How does a nanobody grip a protein surface where greasy side chains lie beside charged ones? It has to cover the hydrophobic patches without crowding them, while leaving nearby polar groups a partner or access to water. The target here is the mycobacterial lipoprotein LprC, possibly just one domain of it.

Target sequence: MTTDILAKTVGADPLDIQSTFVGAICRWQAANPAGLIDITRFWFEQGSLANERKVAEGLKYQIESRSIAGVQSIVMRPNDPNGSCGVASDAAGVVGWWVNPQAPGIDACAQAIKLMELTLSTNS

Starting nanobody: QVQLVESGGGLVQPGGRLRLSCAASGFTARILAMQWYRQSPGTERELVAAILLYEPYTDYGDSVKGRFTISRDNAKTTVYLEMNSLKPEDTATYYCSAIDPLGTYWGRGTQVTVSS

Computed backbone of the complex, before any changes:
Amino acid sequence: MTTDILAKTVGADPLDIQSTFVGAICRWQAANPAGLIDITRFWFEQGSLANERKVAEGLKYQIESRSIAGVQSIVMRPNDPNGSCGVASDAAGVVGWWVNPQAPGIDACAQAIKLMELTLSTNS
Amino acid sequence: QVQLVESGGGLVQPGGRLRLSCAASGFTARILAMQWYRQSPGTERELVAAILLYEPYTDYGDSVKGRFTISRDNAKTTVYLEMNSLKPEDTATYYCSAIDPLGTYWGRGTQVTVSS
């Protein structure tokens, strides 16, 4: 996932994206006219979709099963006022994308799903 | 509220050792990674060590490799930094940082001073 593709997906200027990487965790903060958006990708090679569902259940997130690019996935909503959304997919362990807007009005689930589609299509 | 509380800093002689702790509380999402940064006056924060909480991964700044060890206790949501063979150049404020899917968080820092 390049900075340019990430910026286009979430409606941000690539020059206004800051990034941090910790092993398999990538974090971006993007700025657009609606405000800041925090974006996280993780890939746990020894993880599982079942474990991600269990963690989300313990956190009382709303969970929806979905197929994304032909891959078994879940969509997770923590029910925060700005509409943060996460997606986890069963791909060589587990891959996750989270979109956390700092203001309401962004469809974070649509953005997280699009980022996952791009990830799964590129790596397939 | 999200809190990261560092402890264990202090004054130590060169060649000495210290153990820093960072306790995390108030998180409403799973913490994925925790990190130690340090900063001296007039400089930018620099990475000291990083650990993933759910994968076997650690990373270290070049100047501390072989001397510092990061570890975790997931039952307490706490990370540690064992600092050995301390040098005057290690004098800094040490900050704990945590990453969850919703944000990046910082503690208030703990002072480490290495002086004769």
């Amino acid at each position: 996932m390049t900075t340019d593709i990430l910026a286009k997906t979430v409606g941000a200027d690539p020059l206004d994206i800051q990034s941090t990487f910790v092993g398999a965790i990538c974090r971006w903060q993007a700025a657009n006219p609606a405000g800041l958006i925090d974006i996280t990708r993780f890939w746990f090679e020894q993880g599982s979709l079942a474990n991600e569902r269990k963690v989300a259940e313990g956190l009382k997130y709303q969970i929806e099963s979905r197929s994304i690019a032909g891959v078994q996935s879940i969509v997770m909503r923590p029910n925060d006022p700005n509409g943060s959304c996460g997606v986890a997919s069963d791909a060589a362990g587990v891959v996750g994308w989270w979109v956390n807007p700092q203001a309401p009005g962004i469809d974070a689930c649509a953005q997280a799903i699009k980022l996952m589609e791009l990830t799964l299509s590129t790596n397939s | 509220q999200v809190q990261l509380v560092e402890s264990g800093g202090g004054l130590v002689q060169p060649g000495g050792r210290l153990r820093l702790s960072c306790a995390a509380s108030g998180f409403t999402a799973r913490i994925l990674a925790m990190q130690w940064y340090r900063q001296s006056p007039g400089t930018e924060r620099e990475l000291v060590a990083a650990i993933l909480l759910y994968e076997p991964y650690t990373d270290y700044g070049d100047s501390v490799k072989g001397r510092f060890t990061i570890s975790r206790d997931n039952a307490k949501t706490t990370v540690y930094l064992e600092m050995n063979s301390l040098k005057p150049e290690d004098t800094a404020t040490y900050y704990c940082s945590a990453i969850d899917p919703l944000g990046t968080y910082w503690g208030r820092g703990t002072q480490v001073t290495v002086s004769s």

Numbering is sequential along each chain and follows no antibody scheme. All structures and outcomes are computed, and none has been tested by experiment.

At the outset, the binder's CDR1 loop lays Leu32 on the target's Ile25 and Phe44, and its Arg30 forms a salt bridge with the target's Glu52. CDR2 covers the target's Val22, Ile25 and Phe44, while CDR3 runs past its Arg27, Thr40, Trp98 and Asn100. Each step alters the working design, meaning the best so far, and is compared with it.

What does Y57L do in CDR2?

Result: The variant is a poorer predicted binder and is dropped. The binder's Tyr57 rests on the target's Val22 and Gly23, whereas leucine only grazes Gly23. A flat ring probably covers this stretch better than a shorter, branched side chain.

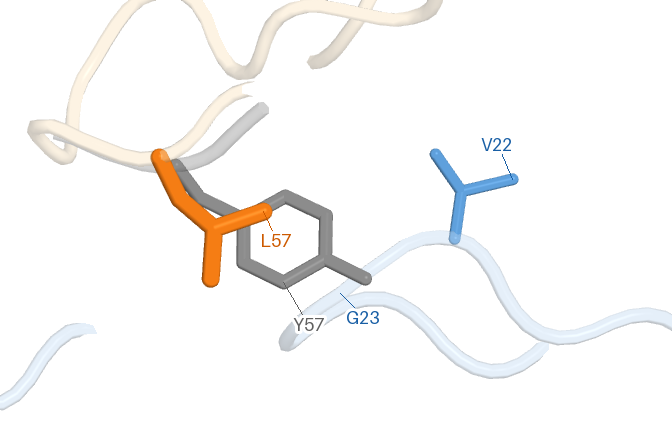
Y57L beside the target's Val22 and Gly23, with the old side chain gray, the new one orange and target residues blue. The close-ups each come from a single predicted structure, whose polar contacts are dashed; the description keeps to bonds found in a majority of the models.

How does D100P fare in CDR3?

Result: It is predicted to bind worse, so Asp100 stays. Proline keeps the backbone hydrogen bond to the target's Arg27, but the binder's Leu102 loses its packing on the target's Trp98 and its backbone bond to Asn100. Consecutive prolines may constrain the loop awkwardly.

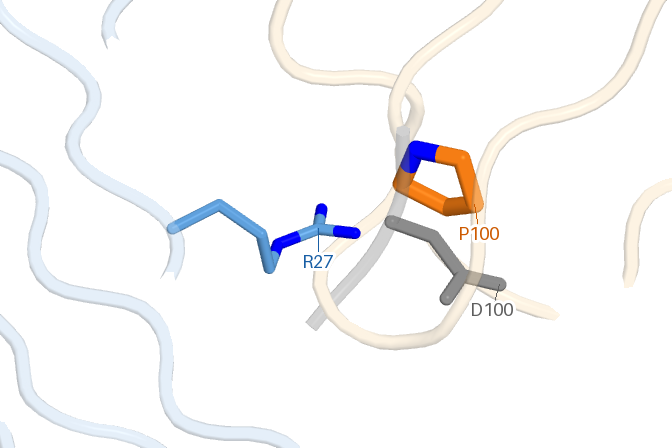
D100P near the target's Arg27.

What comes of D100R+P101Y?

Result: The score is about level, and neither substitution is kept. The binder's Tyr101 retains proline's contact with the target's Trp98, adds Phe42, and hydrogen-bonds to Glu52 and Asn100. However, the backbone bonds from binder positions 100 and 103 to the target's Arg27 disappear, as does the one from 101 to Thr40. Gains and losses may cancel.

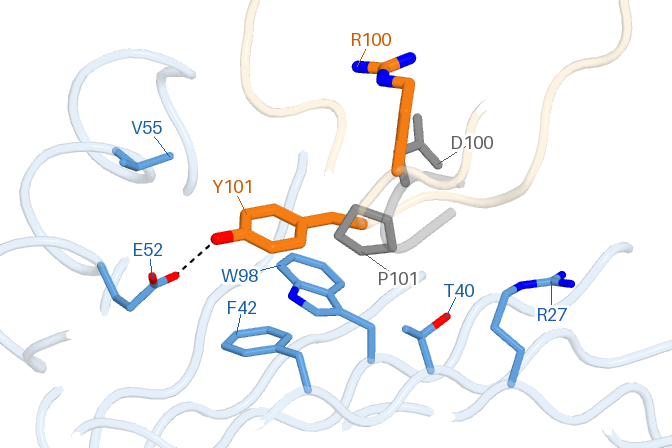
D100R+P101Y among the target's Arg27, Thr40, Phe42, Glu52 and Trp98.

What happens with G103Y in CDR3?

Result: It is predicted to stabilize the complex and joins the working design. Glycine's backbone bond to the target's Arg27 gives way to a tyrosine that merely brushes the target's Arg27, Asn100 and Gln102. The binder's Leu32 now reaches the target's Phe42, so the benefit may be indirect.

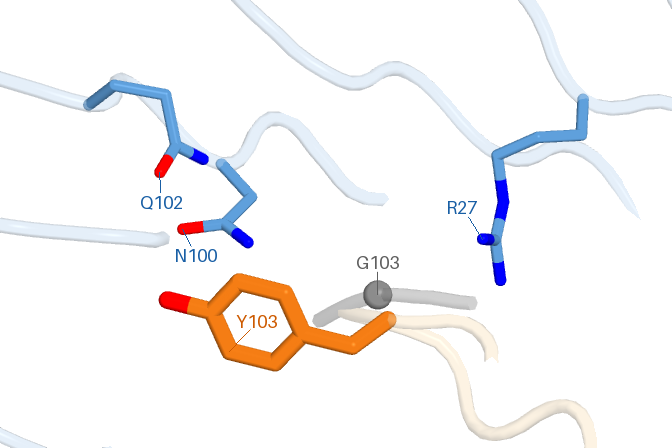
G103Y beside the target's Arg27, Asn100 and Gln102.

How does the design respond to Y57N+D100W?

Result: It is a far poorer predicted binder, and the pair is rejected. Previously the binder's Tyr57 lay on the target's Gly23 and its Asp100 made a backbone bond to Arg27. Now the nanobody cannot be placed reliably, and neither substitution can be singled out.

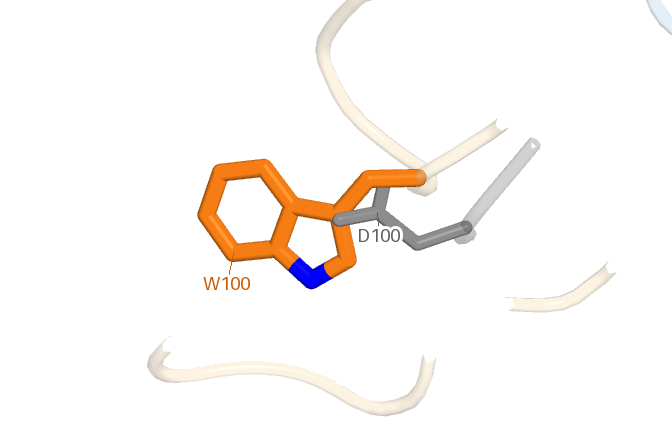
The D100W substitution, with no target residue close enough to draw.

What is the effect of E55R in CDR2?

Result: It is predicted to destabilize the complex severely, so Glu55 stays. The glutamate lies against the target's Phe44 and hydrogen-bonds to the backbone of Glu45 and Gln46. With arginine, no dependable binding arrangement emerges. Its long, positive side chain may be unable to fit against that backbone.

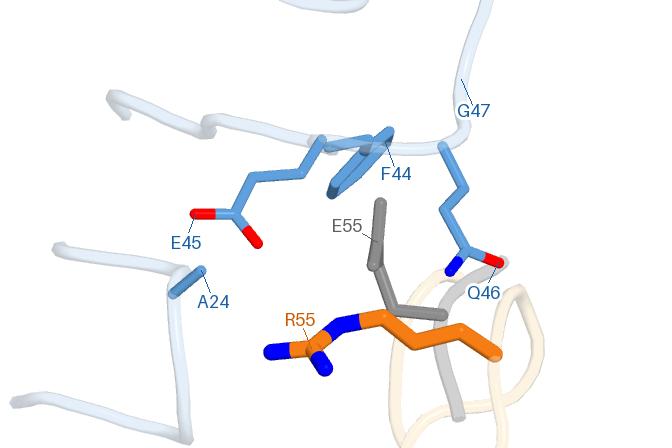
E55R by the target's Phe44, Glu45 and Gln46.

Where does Y103R lead?

Result: This variant is inferior by the score, and Tyr103 remains. Arginine gives up tyrosine's light contacts with the target's Asn100 and Gln102 and only skims Arg27, which loses its hydrogen bond to the binder's Thr104. Repulsion between the arginines is a plausible cause.

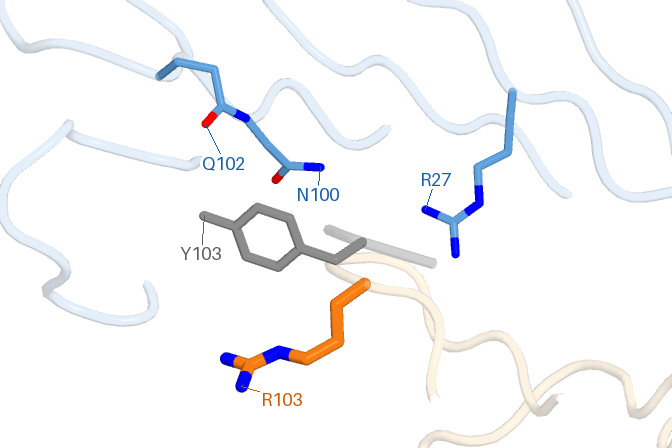
Y103R near the target's Arg27, Asn100 and Gln102.

What does D100T change?

Result: Predicted binding is essentially unchanged, and the working design stands. Threonine makes the same backbone bond to the target's Arg27 as aspartate, suggesting that a negative charge is unnecessary at this binder position.

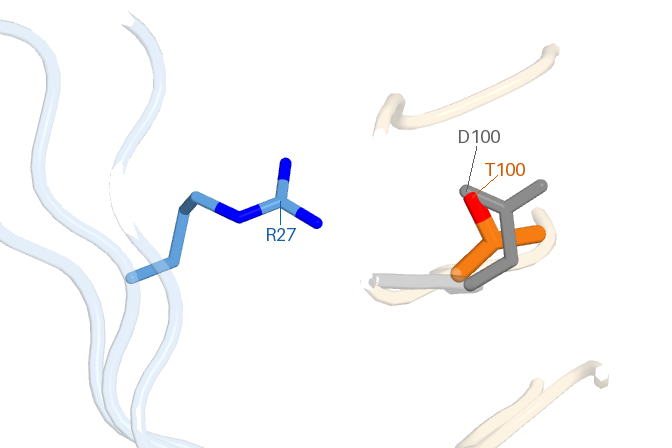
D100T next to the target's Arg27.

What follows from Y54G+Y103G?

Result: The pair is predicted to bind better and is carried forward. In CDR2, the binder's Tyr54 pressed on the target's Phe44, which glycine hardly contacts; Gly103 loosely adjoins Arg27. The binder's Leu52 shifts from the target's Val22 onto Phe21 and Phe44, and its Ala50 also meets Phe21. Since position 103 has reverted, Y54G is the only difference from the start, which points to it as the useful change. Removing the ring may let CDR2 settle differently.

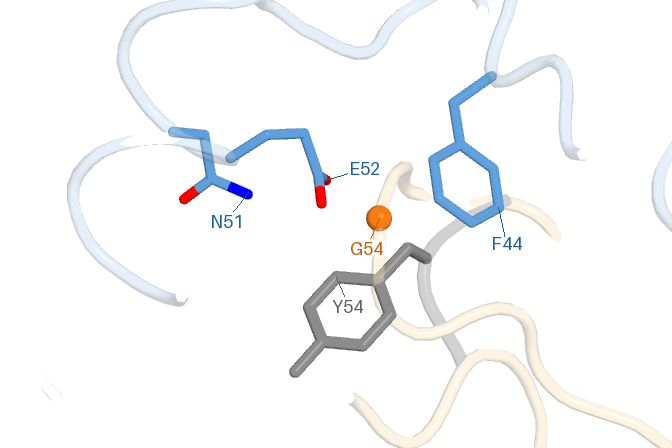
Y54G beside the target's Phe44, Asn51 and Glu52.

How does A29Y play out in CDR1?

Result: It gives a better predicted binder and enters the working design. Alanine scarcely reaches the target's Leu59 and Tyr61. Tyrosine extends to the target's Pro78, Ser84 and Trp98 and hydrogen-bonds to Ser84, apparently filling space that a methyl group leaves empty.

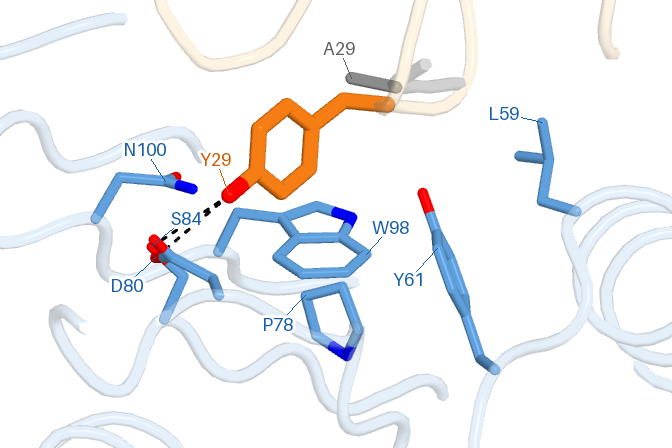
A29Y among the target's Leu59, Tyr61, Pro78, Ser84 and Trp98.

What about G54Y+Y57F?

Result: The pair is greatly inferior by the score and is discarded. The binder's restored Tyr54 leans on the target's Phe44, while Phe57 lies on Gly23, away from tyrosine's former partner Phe21. The binder's Ala33 and Gln35 also leave Phe21, and its Glu55 sits near the target's like-charged Glu45. Bulk at 54 is a likely culprit, though this step cannot separate the substitutions.

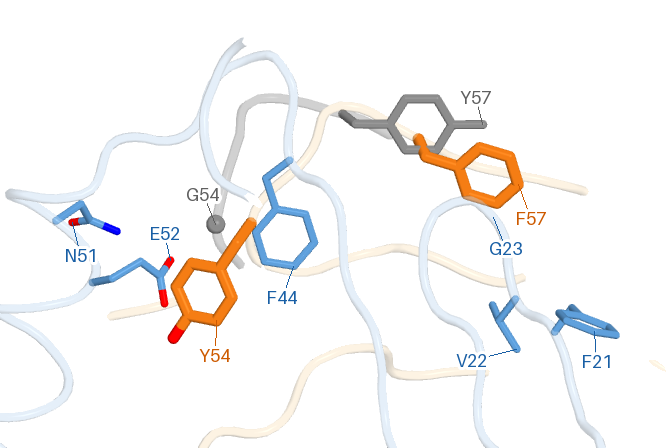
G54Y+Y57F near the target's Phe21, Gly23 and Phe44.

What does L32W+E55H bring?

Result: Predicted binding is much worse, and both are set aside. The binder's Trp32 keeps leucine's partners on the target, Ile25, Phe42 and Phe44, and adds Thr40 and Trp98. His55 preserves glutamate's hydrogen bonds, although the binder's Pro56 leaves the target's Gln46. Tryptophan could be crowding the site, but the contacts do not explain so large a drop.

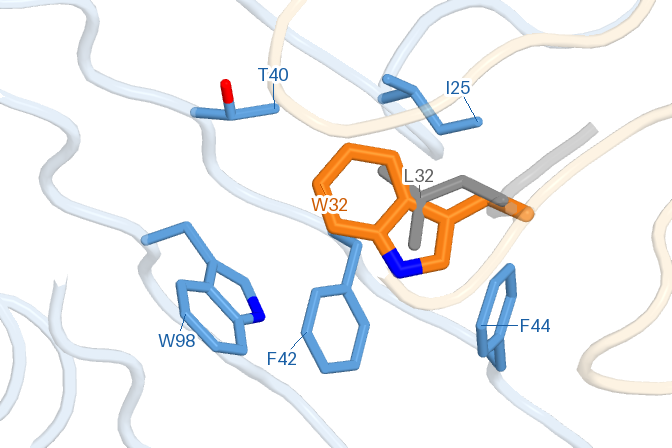
L32W against the target's Ile25, Thr40, Phe42, Phe44 and Trp98.

How does G54V turn out?

Result: It is predicted to destabilize the complex strongly, so Gly54 stays. Valine makes firmer contact than glycine with the target's Phe44, yet the binder's Ala33, Gln35 and Ala50 all lose the target's Phe21. As with tyrosine, a side chain here seems to hold the nanobody away from Phe21.

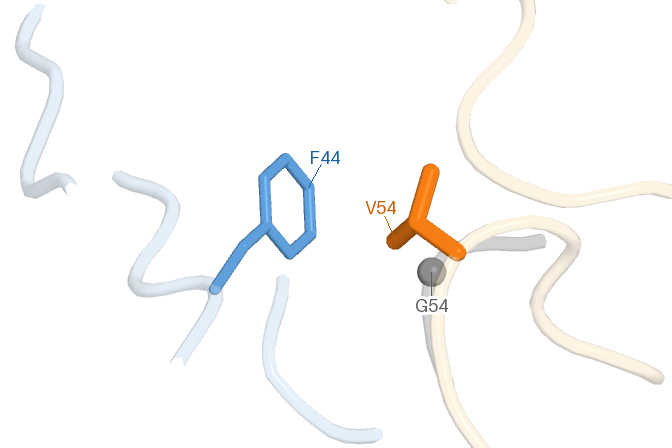
G54V at the target's Phe44, with the old binder laid onto the new pose.

What happens with L52S+I99V?

Result: The predicted complex is about as stable, and the pair is not adopted. In CDR2, serine gives up leucine's packing on the target's Phe21, Ile25 and Phe44, staying just within reach of Phe44. Binder position 99, in CDR3, is peripheral either way. A new hydrogen bond from the binder's Tyr29 to the target's Asn100 might compensate, but the tolerance is largely unexplained.

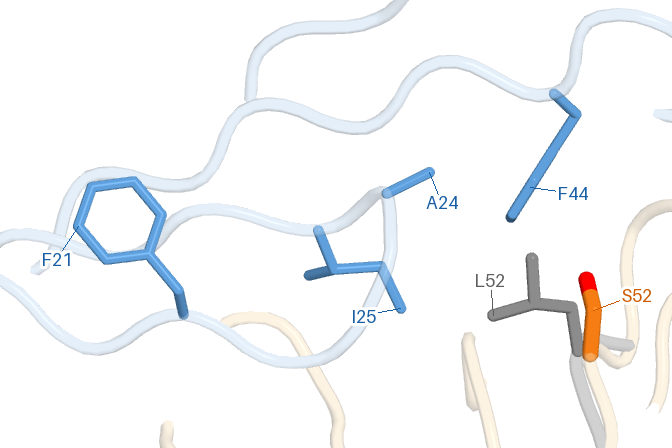
L52S beside the target's Phe21, Ile25 and Phe44.

What difference does Y29F make?

Result: The score hardly moves, and Tyr29 is retained. Phenylalanine loses the hydrogen bond to the target's Ser84 but still covers Pro78, Ser84 and Trp98, and adds Asp80. The ring, more than the hydroxyl, appears to supply the gain over alanine.

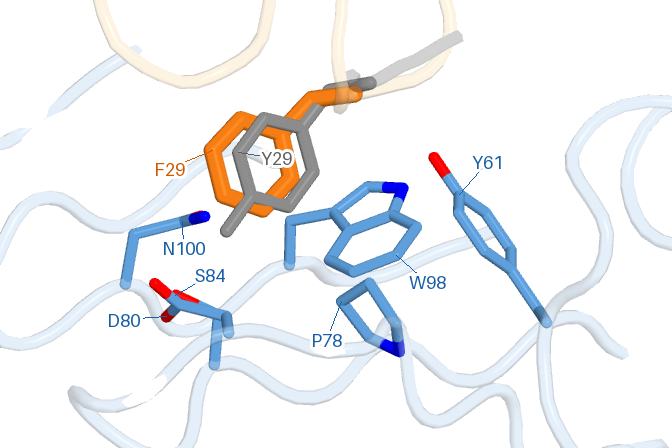
Y29F among the target's Pro78, Asp80, Ser84 and Trp98.

How does E55T compare?

Result: It is predicted to bind about equally well and is not taken up. Threonine keeps glutamate's packing on the target's Phe44 and Gln46 and the bond to Gln46's backbone, losing the one to Glu45. A small, neutral polar group seems sufficient.

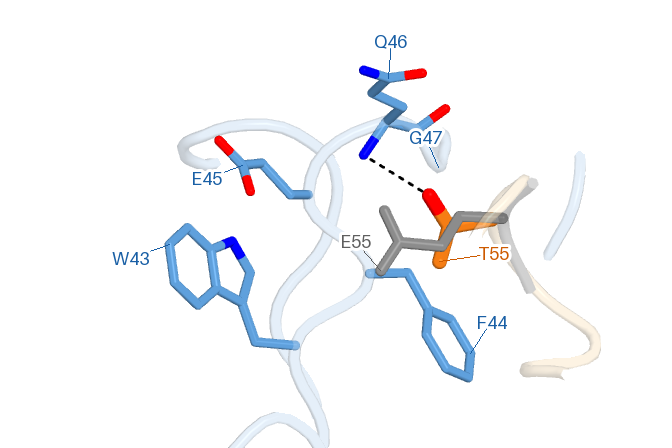
E55T along the target's Phe44, Glu45 and Gln46.

What comes of F27I+L102K?

Result: The variant is a comparable predicted binder, leaving the working design as it is. In CDR1, either residue at 27 only grazes the target's Leu59. In CDR3, lysine lies on the target's Asn100 as leucine does, though without the backbone bond to Arg27. Both positions appear fairly forgiving.

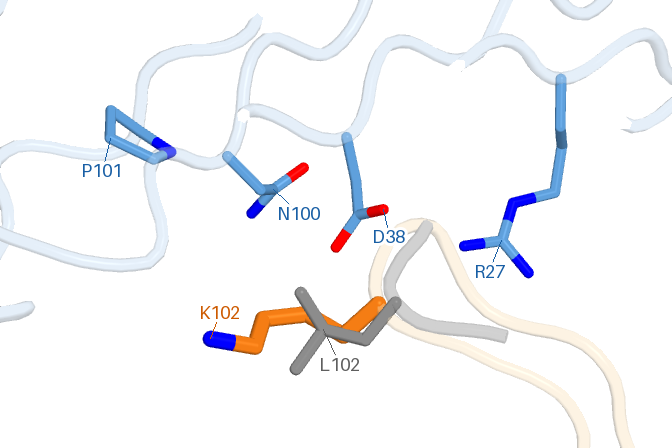
L102K near the target's Arg27, Asp38 and Asn100.

What does L32R+Y57M do?

Result: It is predicted to bind far worse and is rejected. The binder's Leu32 sat among the target's Ile25, Phe42 and Phe44, and its Tyr57 on Phe21; the variant's position on the target is too uncertain to interpret. Burying a charge in that hydrophobic patch should be costly, but losing the ring at 57 may contribute too.

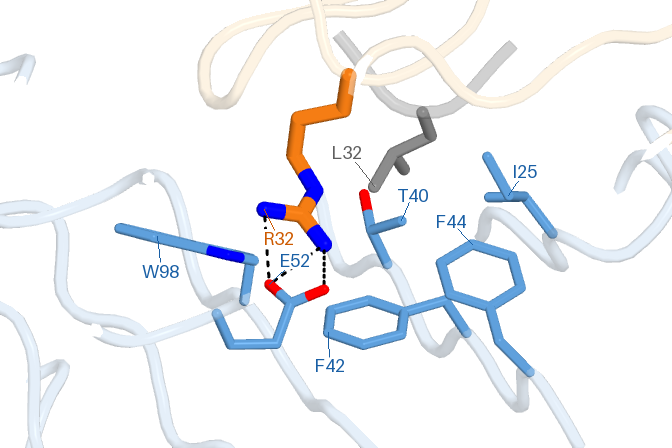
L32R by the target's Ile25, Phe42 and Phe44.

How does P101Y fare alone?

Result: It is inferior by the score, so Pro101 stays. Tyrosine retains the backbone bond to the target's Thr40 and the contact with Trp98, and adds Phe42. Hydrogen bonds to the target's Arg27 rearrange, and the binder's Tyr29 loses its packing on Ser84. The rings at 29 and 101 may compete around Trp98, a conflict absent when P101Y was tried alongside D100R with Ala29 still in place.

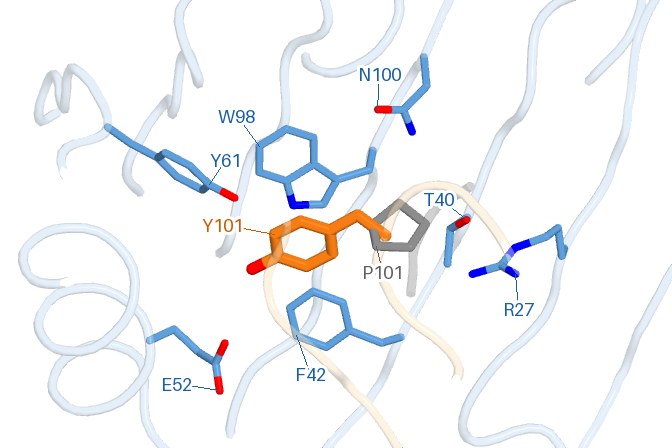
P101Y among the target's Arg27, Thr40, Phe42 and Trp98.

The best design overall is the starting nanobody with A29Y+Y54G. It is a far better predicted binder than the start, and its interface is modelled with confidence.

Final sequence: QVQLVESGGGLVQPGGRLRLSCAASGFTYRILAMQWYRQSPGTERELVAAILLGEPYTDYGDSVKGRFTISRDNAKTTVYLEMNSLKPEDTATYYCSAIDPLGTYWGRGTQVTVSS

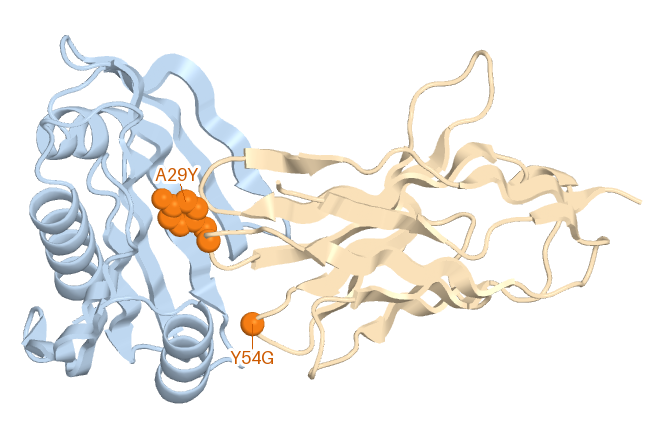
The whole final complex, with the target pale blue, the binder pale orange and side chains that differ from the start as orange spheres.

What, then, does this target want from a binder? The predictions favor an aromatic ring at binder position 29, against the target's Pro78, Ser84 and Trp98, with the hydroxyl optional. They favor glycine at 54, which appears to let the binder's Ala33, Gln35, Ala50 and Tyr57 gather around the target's Phe21. Leucine at 32 suits the target's Ile25, Phe42 and Phe44, and glutamate or threonine at 55 suits the backbone around its Gln46. Proline at 101 holds the target's Thr40 and Trp98. The binder's Arg30 salt bridge to Glu52 and Thr28 backbone bond to Tyr61 persist, though neither is tested by substitution.

The predictions disfavor valine or tyrosine at binder position 54, arginine at 55 or 103, leucine at 57, proline at 100, and tyrosine at 101 alongside Tyr29. Tryptophan and arginine at 32 are suspect, although each is seen only with another substitution. Throughout, the predictions favor filling open space while avoiding bulk that displaces contacts elsewhere.